Side chains at the interface of a minibinder and an SHSP domain-containing protein

The target was a protein from the Brassicaceae that contains a small heat shock protein (SHSP) domain. Its site consisted mainly of β-strands and the loops beside them, and the binder was a 71-residue minibinder.

Target sequence: MVVPLSSIPPSRNGFYAINNQFLANGPKGFSEFKMLENEDMFIRIDLPGVPENGVRVTVDPTKKAVSVMADAPKEHRYDSSPRNYGSCTGLVCTCCQISAVASHMSDGVLRLLVSKTRAKTQSPSCIDPALTGRVLQPHPCVNLGSAMAYESKRLSNGSLYVRVDMPGVPSDRFTVSAENGRVMVTGEAPAVSHDSGGRYYSGDVAILSGATSIPIRKIKAIAKNGVIRLIIPPV

Starting binder sequence: GRRLRIIIYDVETGEVKDEFEIDADNPEEVFAIVRRFREVVEKYGLKPRHLKVLPLEPDGRRALDFNVFVR

Folding the sequences together gives this model.
């Protein structure tokens, strides 16, 4: 018998950091903000399931803010819902304006480099190196719906569908194994650009009952846009 | 249209300094968050690090898929 992970109680601590229970090593939180030594702003945003063409980056006409709008479509008919993300980054100072935004979207992670120009060079820098936020504190989760890193469904033919968010993991850097009565997934997300570090994801996604094993070749796995999806046949 | 309620509050006192609604699919309304944040900073003489922005769904749940960074 294949038992979905939802039958295993999730951790209760730190909604954003803990809601991705598979994140074993690396920067916690779904976003990271850093002020670089050249005073550019680096922003990393986890957008699992968002394809490269699913992001819109818009700069405010007054050049004091940048917005991100991102859409993750239902990539599989068994996904519960599409997912929509938003972000806004703004400058409160009077001394700087946004001069350029470079964006790169891959593997369910958006990275922005926001360049600024200073209007008043005599003023003290509005940028404090001690304010470099490697990881923003996420807001506590108030629901378990589309914000969860894991979902599963028993299919009518007895198979188990599983979706796991692994933002930053390229499609060729995940593994699936079926040992000791468990189906386990791992994923390695390299540090790129100005990330504070790489990430390693690991965890069990299903439990097999009895002594029966499933040959790994019978598990269908698709990794795309920082999301891994499995179809695990009945045993 | 996705409608969000935006709360700007003082982290030390918990006091709400501003509350308004936006269409999160409209970049001009999203940018209003930054303008309103700056107005709160000026009006109360607060430092940006003493304020937080809390985006909410219309029913009061946190909008976990919407983030605001203001520096």
């Amino acid at each position: 018998m294949v038992v979905p992970l939802s039958s295993i109680p999730p951790s209760r601590n730190g909604f954003y950091a803990i809601n991705n229970q598979f994140l074993a090593n690396g920067p916690k939180g779904f976003s990271e903000f850093k002020m670089l030594e050249n005073e550019d702003m680096f922003i990393r945003i986890d957008l699992p399931g968002v394809p490269e063409n699913g992001v819109r980056v818009t700069v405010d006409p007054t050049k004091k803010a940048v917005s991100v709008m991102a859409d993750a479509p239902k990539e599989h008919r068994y996904d519960s819902s599409p997912r929509n993300y938003g972000s806004c980054t703004g400058l409160v100072c009077t001394c700087c304006q946004i001069s350029a935004v470079a964006s790169h979207m891959s593997d369910g992670v958006l990275r922005l480099l926001v360049s600024k120009t200073r209007a008043k060079t005599q003023s003290p820098s509005c940028i404090d190196p001690a304010l470099t936020g490697r990881v923003l504190q996420p807001h506590p989760c108030v629901n378990l719906g589309s914000a969860m890193a894991y979902e599963s469904k028993r299919l009518s033919n007895g198979s188990l569908y599983v979706r796991v968010d692994m933002p930053g993991v390229p499609s060729d850097r995940f593994t699936v194994s079926a040992e000791n009565g468990r189906v386990m997934v791992t994923g390695e997300a390299p540090a790129v650009s100005h990330d504070s570090g790489g990430r390693y994801y690991s965890g069990d996604v299903a439990i097999l009952s009895g002594a029966t094993s499933i040959p790994i070749r019978k598990i269908k796995a698709i990794a795309k846009n920082g999301v891994i999806r499995l179809i695990i046949p009945p045993v | 249209g996705r409608r969000l309620r935006i709360i700007i509050y003082d982290v030390e006192t918990g006091e709400v300094k501003d509350e308004f609604e936006i269409d999160a699919d409209n970049p001009e309304e999203v940018f209003a968050i930054v303008r309103r944040f700056r107005e709160v900073v000026e009006k109360y003489g607060l430092k940006p690090r003493h304020l937080k922005v809390l985006p909410l769904e219309p029913d009061g749940r946190r909008a976990l898929d919407f983030n605001v960074f203001v520096r």

All structures here were computer models, and every effect on binding was predicted from them rather than measured. In the starting model, the binder's fourth strand and the loop before it formed backbone hydrogen bonds with target Gly86, Cys88, Gly90 and Val92. Its first helix lay across a target surface that included Thr58, Ala65, Ser67 and Val92. Each mutant was made from, and compared with, the best binder so far, called the template.

1. The double mutant F31I and R62K ranked far worse than the starting design, which remained the template. Binder Phe31, in the first helix, had covered target Thr58 to Pro61 and Ala65 to Ser67, while the loop residue Arg62 had touched target Pro140. The mutant could not be placed reliably on the target, and this comparison could not separate the effects of the two mutations.

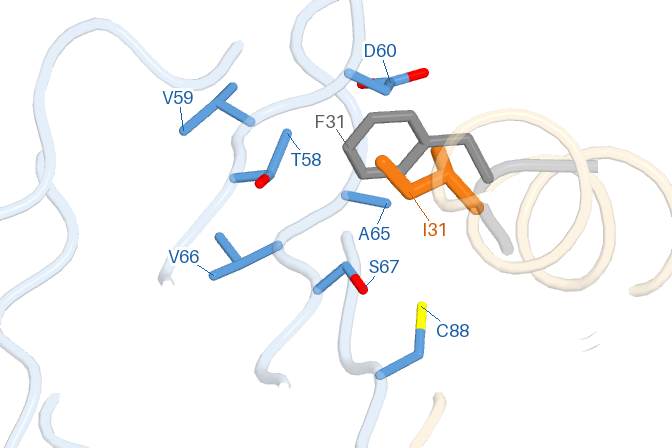
F31I is shown near target Thr58, Asp60, Ala65 and Ser67, with the old side chain gray, the new one orange and the target's residues blue. In every panel, a dashed line is a polar contact in that particular model; some don't hold up in repeat predictions, and the text doesn't count them.

2. R71I, at the end of the binder's fourth strand, was predicted to be advantageous. Arginine had rested against target Phe33. In a shifted pose, isoleucine kept that contact and the backbone hydrogen bonds to target Gly90 and Val92, and also reached target Met41, Leu91 and Leu131. These nonpolar neighbors probably suited an uncharged side chain better than a charged one. This mutant became the template.

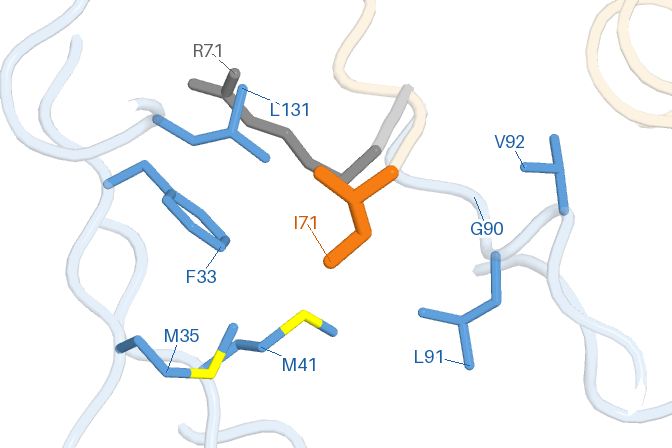
R71I is shown with target Phe33, Met41, Leu91 and Leu131.

3. I71Q was predicted to be tolerated, ranking about level with the template. The binder shifted again, and glutamine lay against target Phe33 and Met35 with the backbone hydrogen bonds intact. The position therefore did not seem to require a fully hydrophobic residue, perhaps because glutamine's methylene groups offered enough surface for packing. The template kept Ile71.

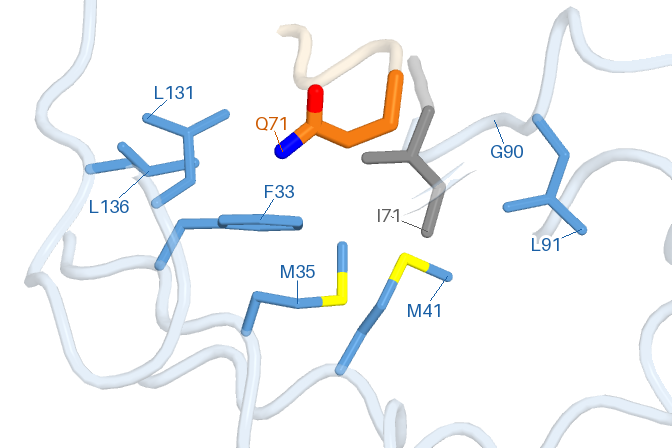
I71Q is shown with target Phe33, Met35, Met41 and Leu91.

4. F66S, in the fourth strand, was expected to hurt greatly. Binder Phe66 had lain over target Gly86, and the serine mutant gave no dependable model of the complex. Glycine leaves the backbone exposed, so a broad ring may have provided cover that a small polar side chain could not. Phe66 was retained.

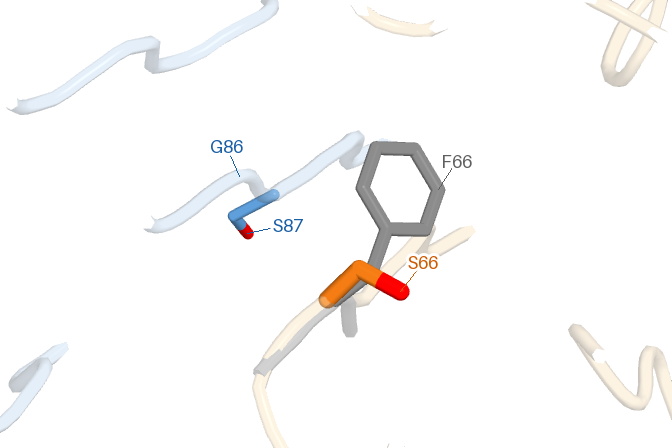
F66S is shown beside target Gly86 and Ser87, with the mutant laid onto the template's pose.

5. The loop mutation P48I ranked about the same as the template and was not carried forward. Proline and isoleucine both touched target Val92, and binder Phe69 picked up a contact with target Ile43. Either nonpolar side chain apparently served here, which suggested that the loop did not depend on proline's rigidity.

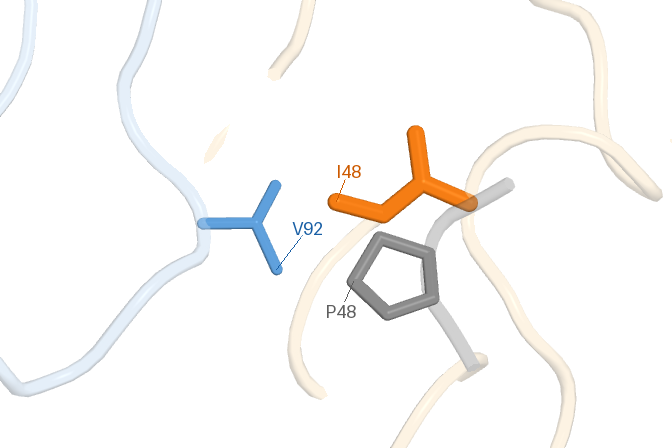
P48I is shown next to target Val92.

6. F31I, this time alone, was predicted to be severely damaging. Isoleucine still touched target Asp60, Ala65 and Ser67 but lost the ring's contacts with Thr58, Val59 and Val66. New contacts from binder Val30 to target Ser67 and from binder Arg62 to target His139 did not compensate. The shorter, branched side chain probably could not span the patch, and this mutation may have been enough to explain the first mutant as well. Phe31 stayed.

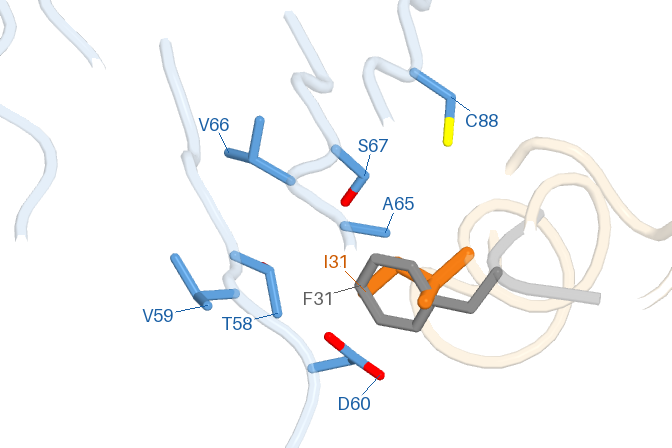
F31I is shown with target Thr58 to Asp60 and Ala65 to Ser67.

7. F31S ranked far worse than the template and was set aside. Serine formed a hydrogen bond to target Ser67, but its packing was confined to target Asp60. A polar bond was apparently a poor exchange for the broad surface that phenylalanine had buried.

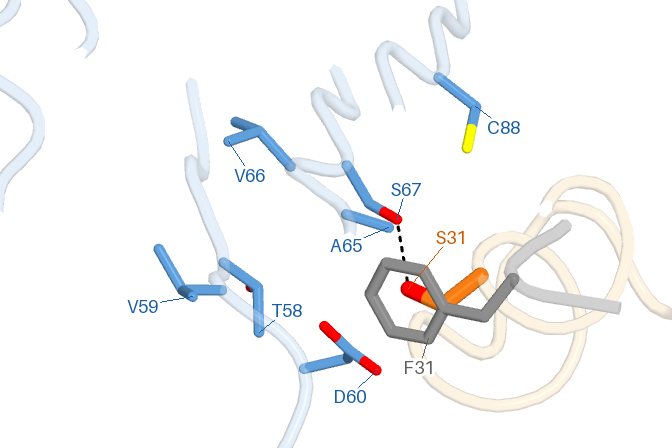
F31S is shown with target Thr58, Asp60, Ala65 and Ser67.

8. I71N was predicted to be highly damaging, so Ile71 remained. Isoleucine had nestled among target Phe33, Met41, Leu91 and Leu131, whereas the mutant had no trustworthy placement. Asparagine is one methylene shorter than the tolerated glutamine. It may have put a polar amide where the longer or more hydrophobic residues offered carbon, and it is also generally less suited to strands.

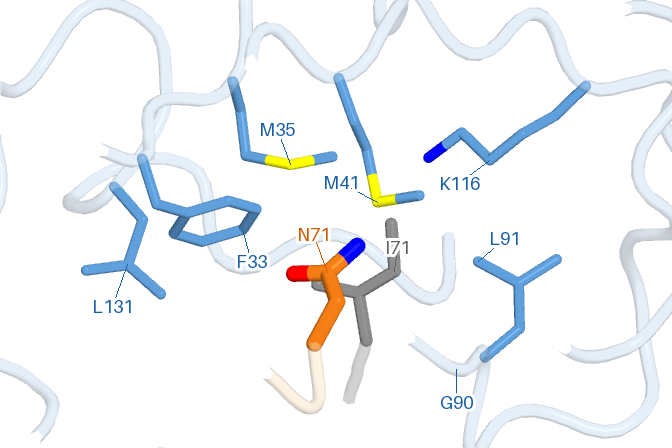
I71N is shown among target Phe33, Met41, Leu91 and Leu131.

9. L64R, in the loop before the fourth strand, was expected to hurt. In the template, leucine touched target Leu144, while arginine met target Met148 instead. Both partners were nonpolar, so the loss may have come from replacing a hydrophobic pairing with a charge that found no counterpart. The template kept Leu64.

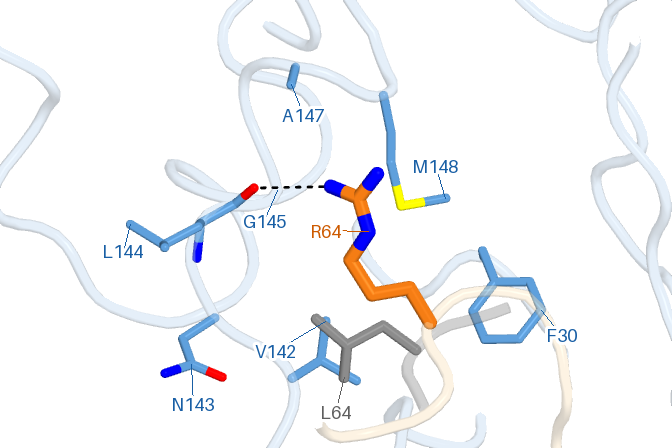
L64R is shown with target Val142, Leu144 and Met148.

10. The helix mutation V34L ranked far worse and was dropped. Valine had sat against target Ala65 and Gly90, and leucine kept both contacts while adding target Cys88. Such small target residues allow a helix to approach closely, so the extra bulk may have crowded the fit. An added contact did not guarantee a better interface.

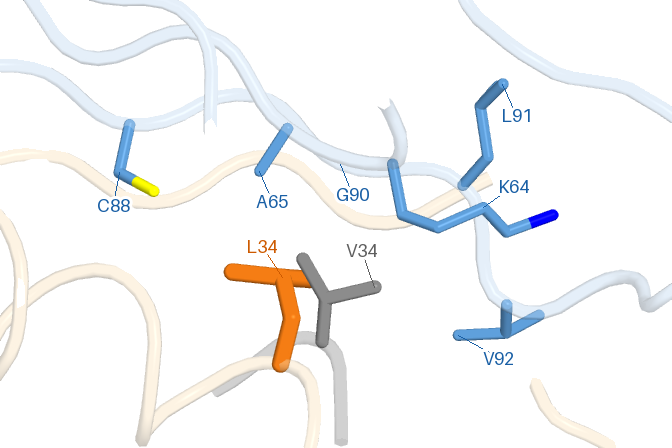
V34L is shown with target Ala65, Cys88 and Gly90.

11. F31V was expected to hurt severely. Without the ring that had stretched between target Thr58 and Ser67, the binder had no reliable position on the target. Valine, isoleucine and serine had now all fared badly, suggesting that this position needed the size and flat shape of phenylalanine as well as hydrophobicity. The template was unchanged.

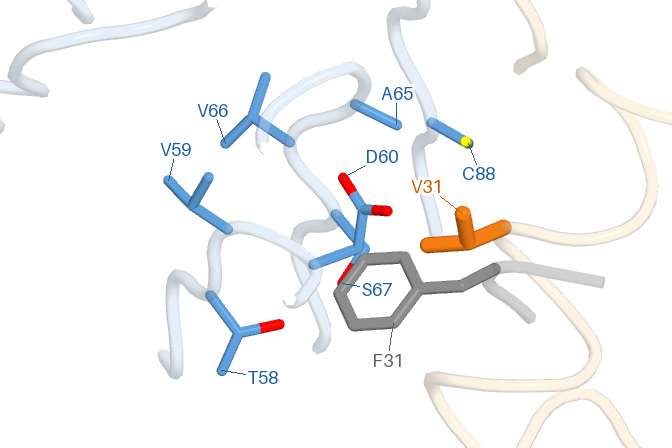
F31V is shown with target Thr58, Val59, Val66 and Ser67.

12. F37W, farther along the first helix, was predicted to be strongly damaging. Phenylalanine had leaned on target Val92, but the tryptophan complex was too uncertain for its contacts to be read. The larger indole may not have fitted between the helix and the target, or may have disturbed the binder's own packing. Phe37 was kept.

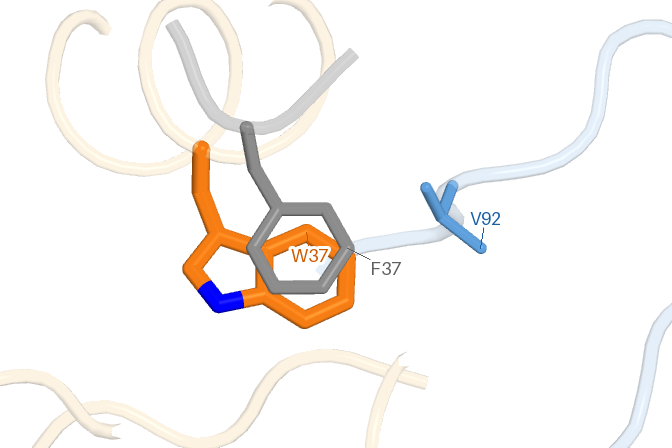
F37W is shown beside target Val92.

13. N67G, in the fourth strand, was predicted to be tolerated, with essentially no change in rank. Glycine made the same backbone hydrogen bonds to target Gly86 and Cys88 as asparagine had. The pose moved, and binder Phe69 came to touch target Pro138. This position seemed to act mainly through its backbone, and with nothing gained in rank, Asn67 stayed.

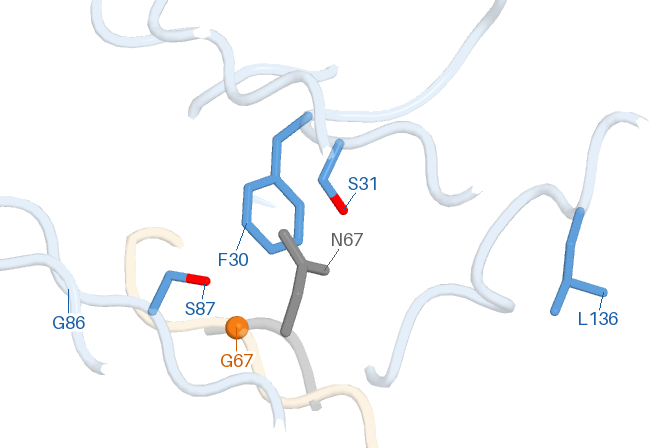
N67G is shown with target Phe30, Gly86 and Ser87.

14. V34T ranked far worse, leaving Val34 in the template. Threonine touched target Ala65 and Gly90 just as valine had, and binder Arg38 no longer sat near the like charge of target Lys64, so the contacts did not explain the loss. Threonine closely matches valine in shape, and burying its hydroxyl may have been costly. Together with V34L, this suggested a position sensitive to both size and polarity.

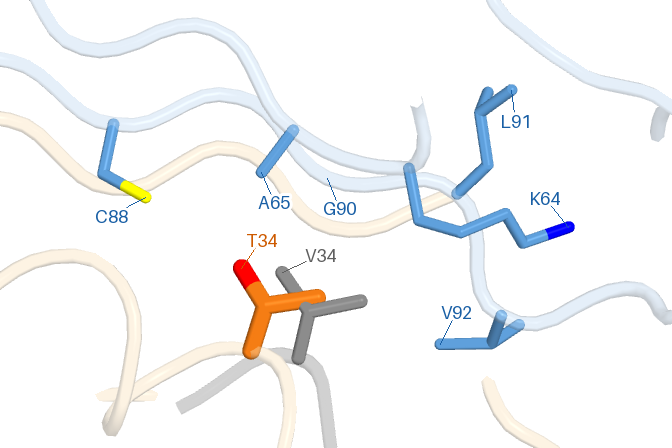
V34T is shown with target Lys64, Ala65 and Gly90.

15. Together, R61Y and V68F were predicted to be very damaging, and the mutant was discarded. Binder Arg61, in a loop, had made no lasting contact with the target, and Val68, in the fourth strand, had only grazed target Cys88. No convincing complex emerged for the mutant. A bulky ring might have disrupted the strand pairing, but neither mutation was tested alone.

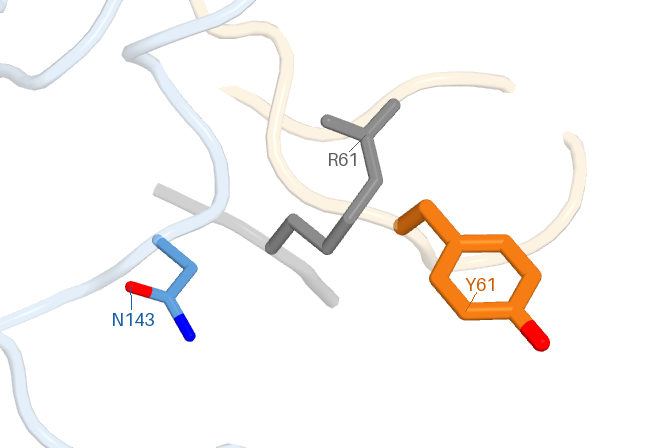
R61Y is shown near target Asn143.

16. The loop mutation R62P was expected to help. Arginine had no consistent target partner in the template, whereas proline touched target Val3 and His139. Elsewhere, binder Ile7 met target Leu5 and binder Lys52 met target Gly14. Proline restricts the backbone and may have held the loop in a shape that favored packing. This mutant became the template, carrying both Ile71 and Pro62.

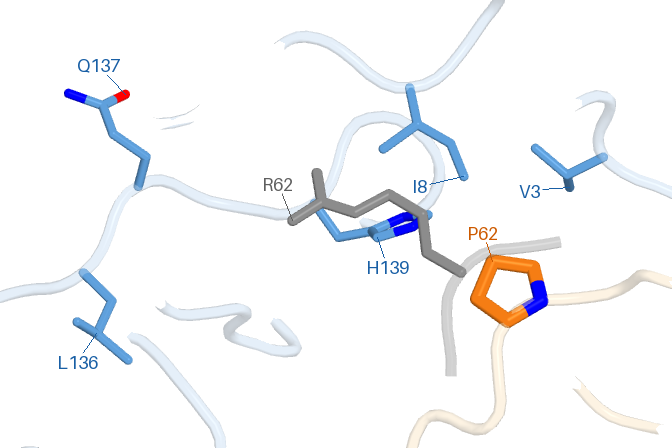
R62P is shown with target Val3, Ile8 and His139.

17. The double mutant R61Y and F69Q ranked better and became the template. Binder Arg61 had by now been touching target Met1 and Val2, but tyrosine found no regular partner. In the fourth strand, Phe69 had contacted target Phe15, Ser31, Phe33 and Thr89, and glutamine kept only Phe33, along with the backbone hydrogen bonds to target Cys88 and Gly90. Binder Val41 gained a contact with target Val92, as did binder Val70 with target Gly90. Meanwhile, binder Ile7 left target Leu5, and Ile71 left target Met41 and Leu91. These mixed changes did not clearly explain the improvement, and neither mutation could be credited alone.

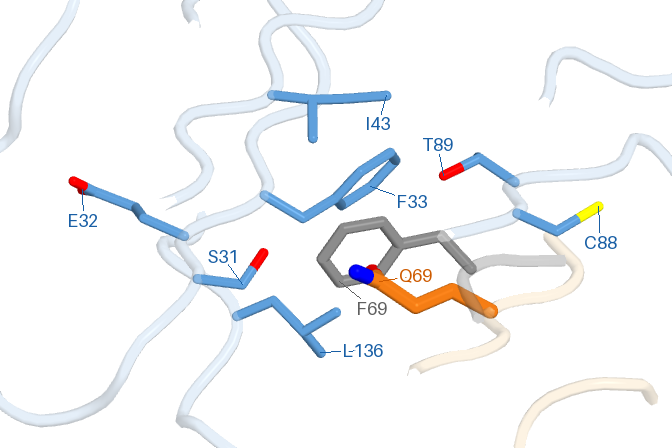
F69Q is shown with target Ser31, Phe33, Cys88 and Thr89.

18. The pair R38M and F66Y ranked worse and was not adopted. In the helix, methionine kept arginine's contact with target Val92 and removed the like charge near target Lys64. In the strand, tyrosine covered target Gly86 as phenylalanine had. Binder Gln69 gained a hydrogen bond to target Thr89, but binder Val34 and Val41 lost their contacts with target Ala65 and Val92, respectively. Looser helix packing may have outweighed the gains, although either mutation could have been responsible.

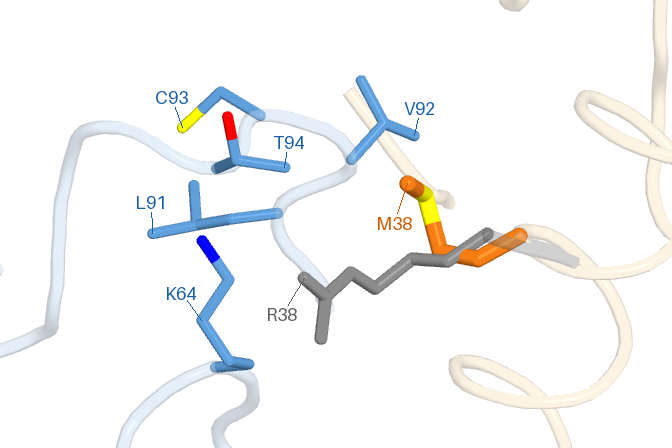
R38M is shown with target Lys64, Val92 and Cys93.

The best design overall was mutant 17, which carried R61Y, R62P, F69Q and R71I. It ranked far better than the starting design, and its interface was predicted with confidence.

Final binder sequence: GRRLRIIIYDVETGEVKDEFEIDADNPEEVFAIVRRFREVVEKYGLKPRHLKVLPLEPDGYPALDFNVQVI

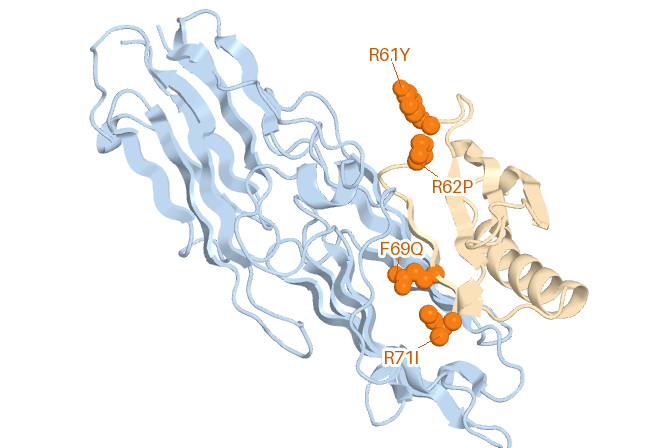
The whole final complex is shown with the target pale blue, the binder pale orange and the side chains that differ from the start as orange spheres.

The predictions favored a binder that paired its backbone with target Gly86, Cys88, Gly90 and Val92 through binder positions 65, 67, 69 and 71. The side chain at 67 appeared dispensable, and glutamine served at 69 when introduced with Tyr61. Position 71 did best with an uncharged residue able to pack against target Phe33, either isoleucine or glutamine, and did badly with asparagine. Phenylalanine at 66, over target Gly86, was strongly preferred to serine. In the binder's loops, the predictions favored proline at 62 and leucine at 64 over arginine, and accepted either proline or isoleucine at 48.

In the first helix, the predictions favored a closely fitted hydrophobic face: the broad ring of Phe31 across target Thr58 to Ser67, the small nonpolar Val34 against target Ala65 and Gly90, and Phe37 beside target Val92. They argued against smaller side chains at binder position 31, added bulk or polarity at 34, and a larger ring at 37.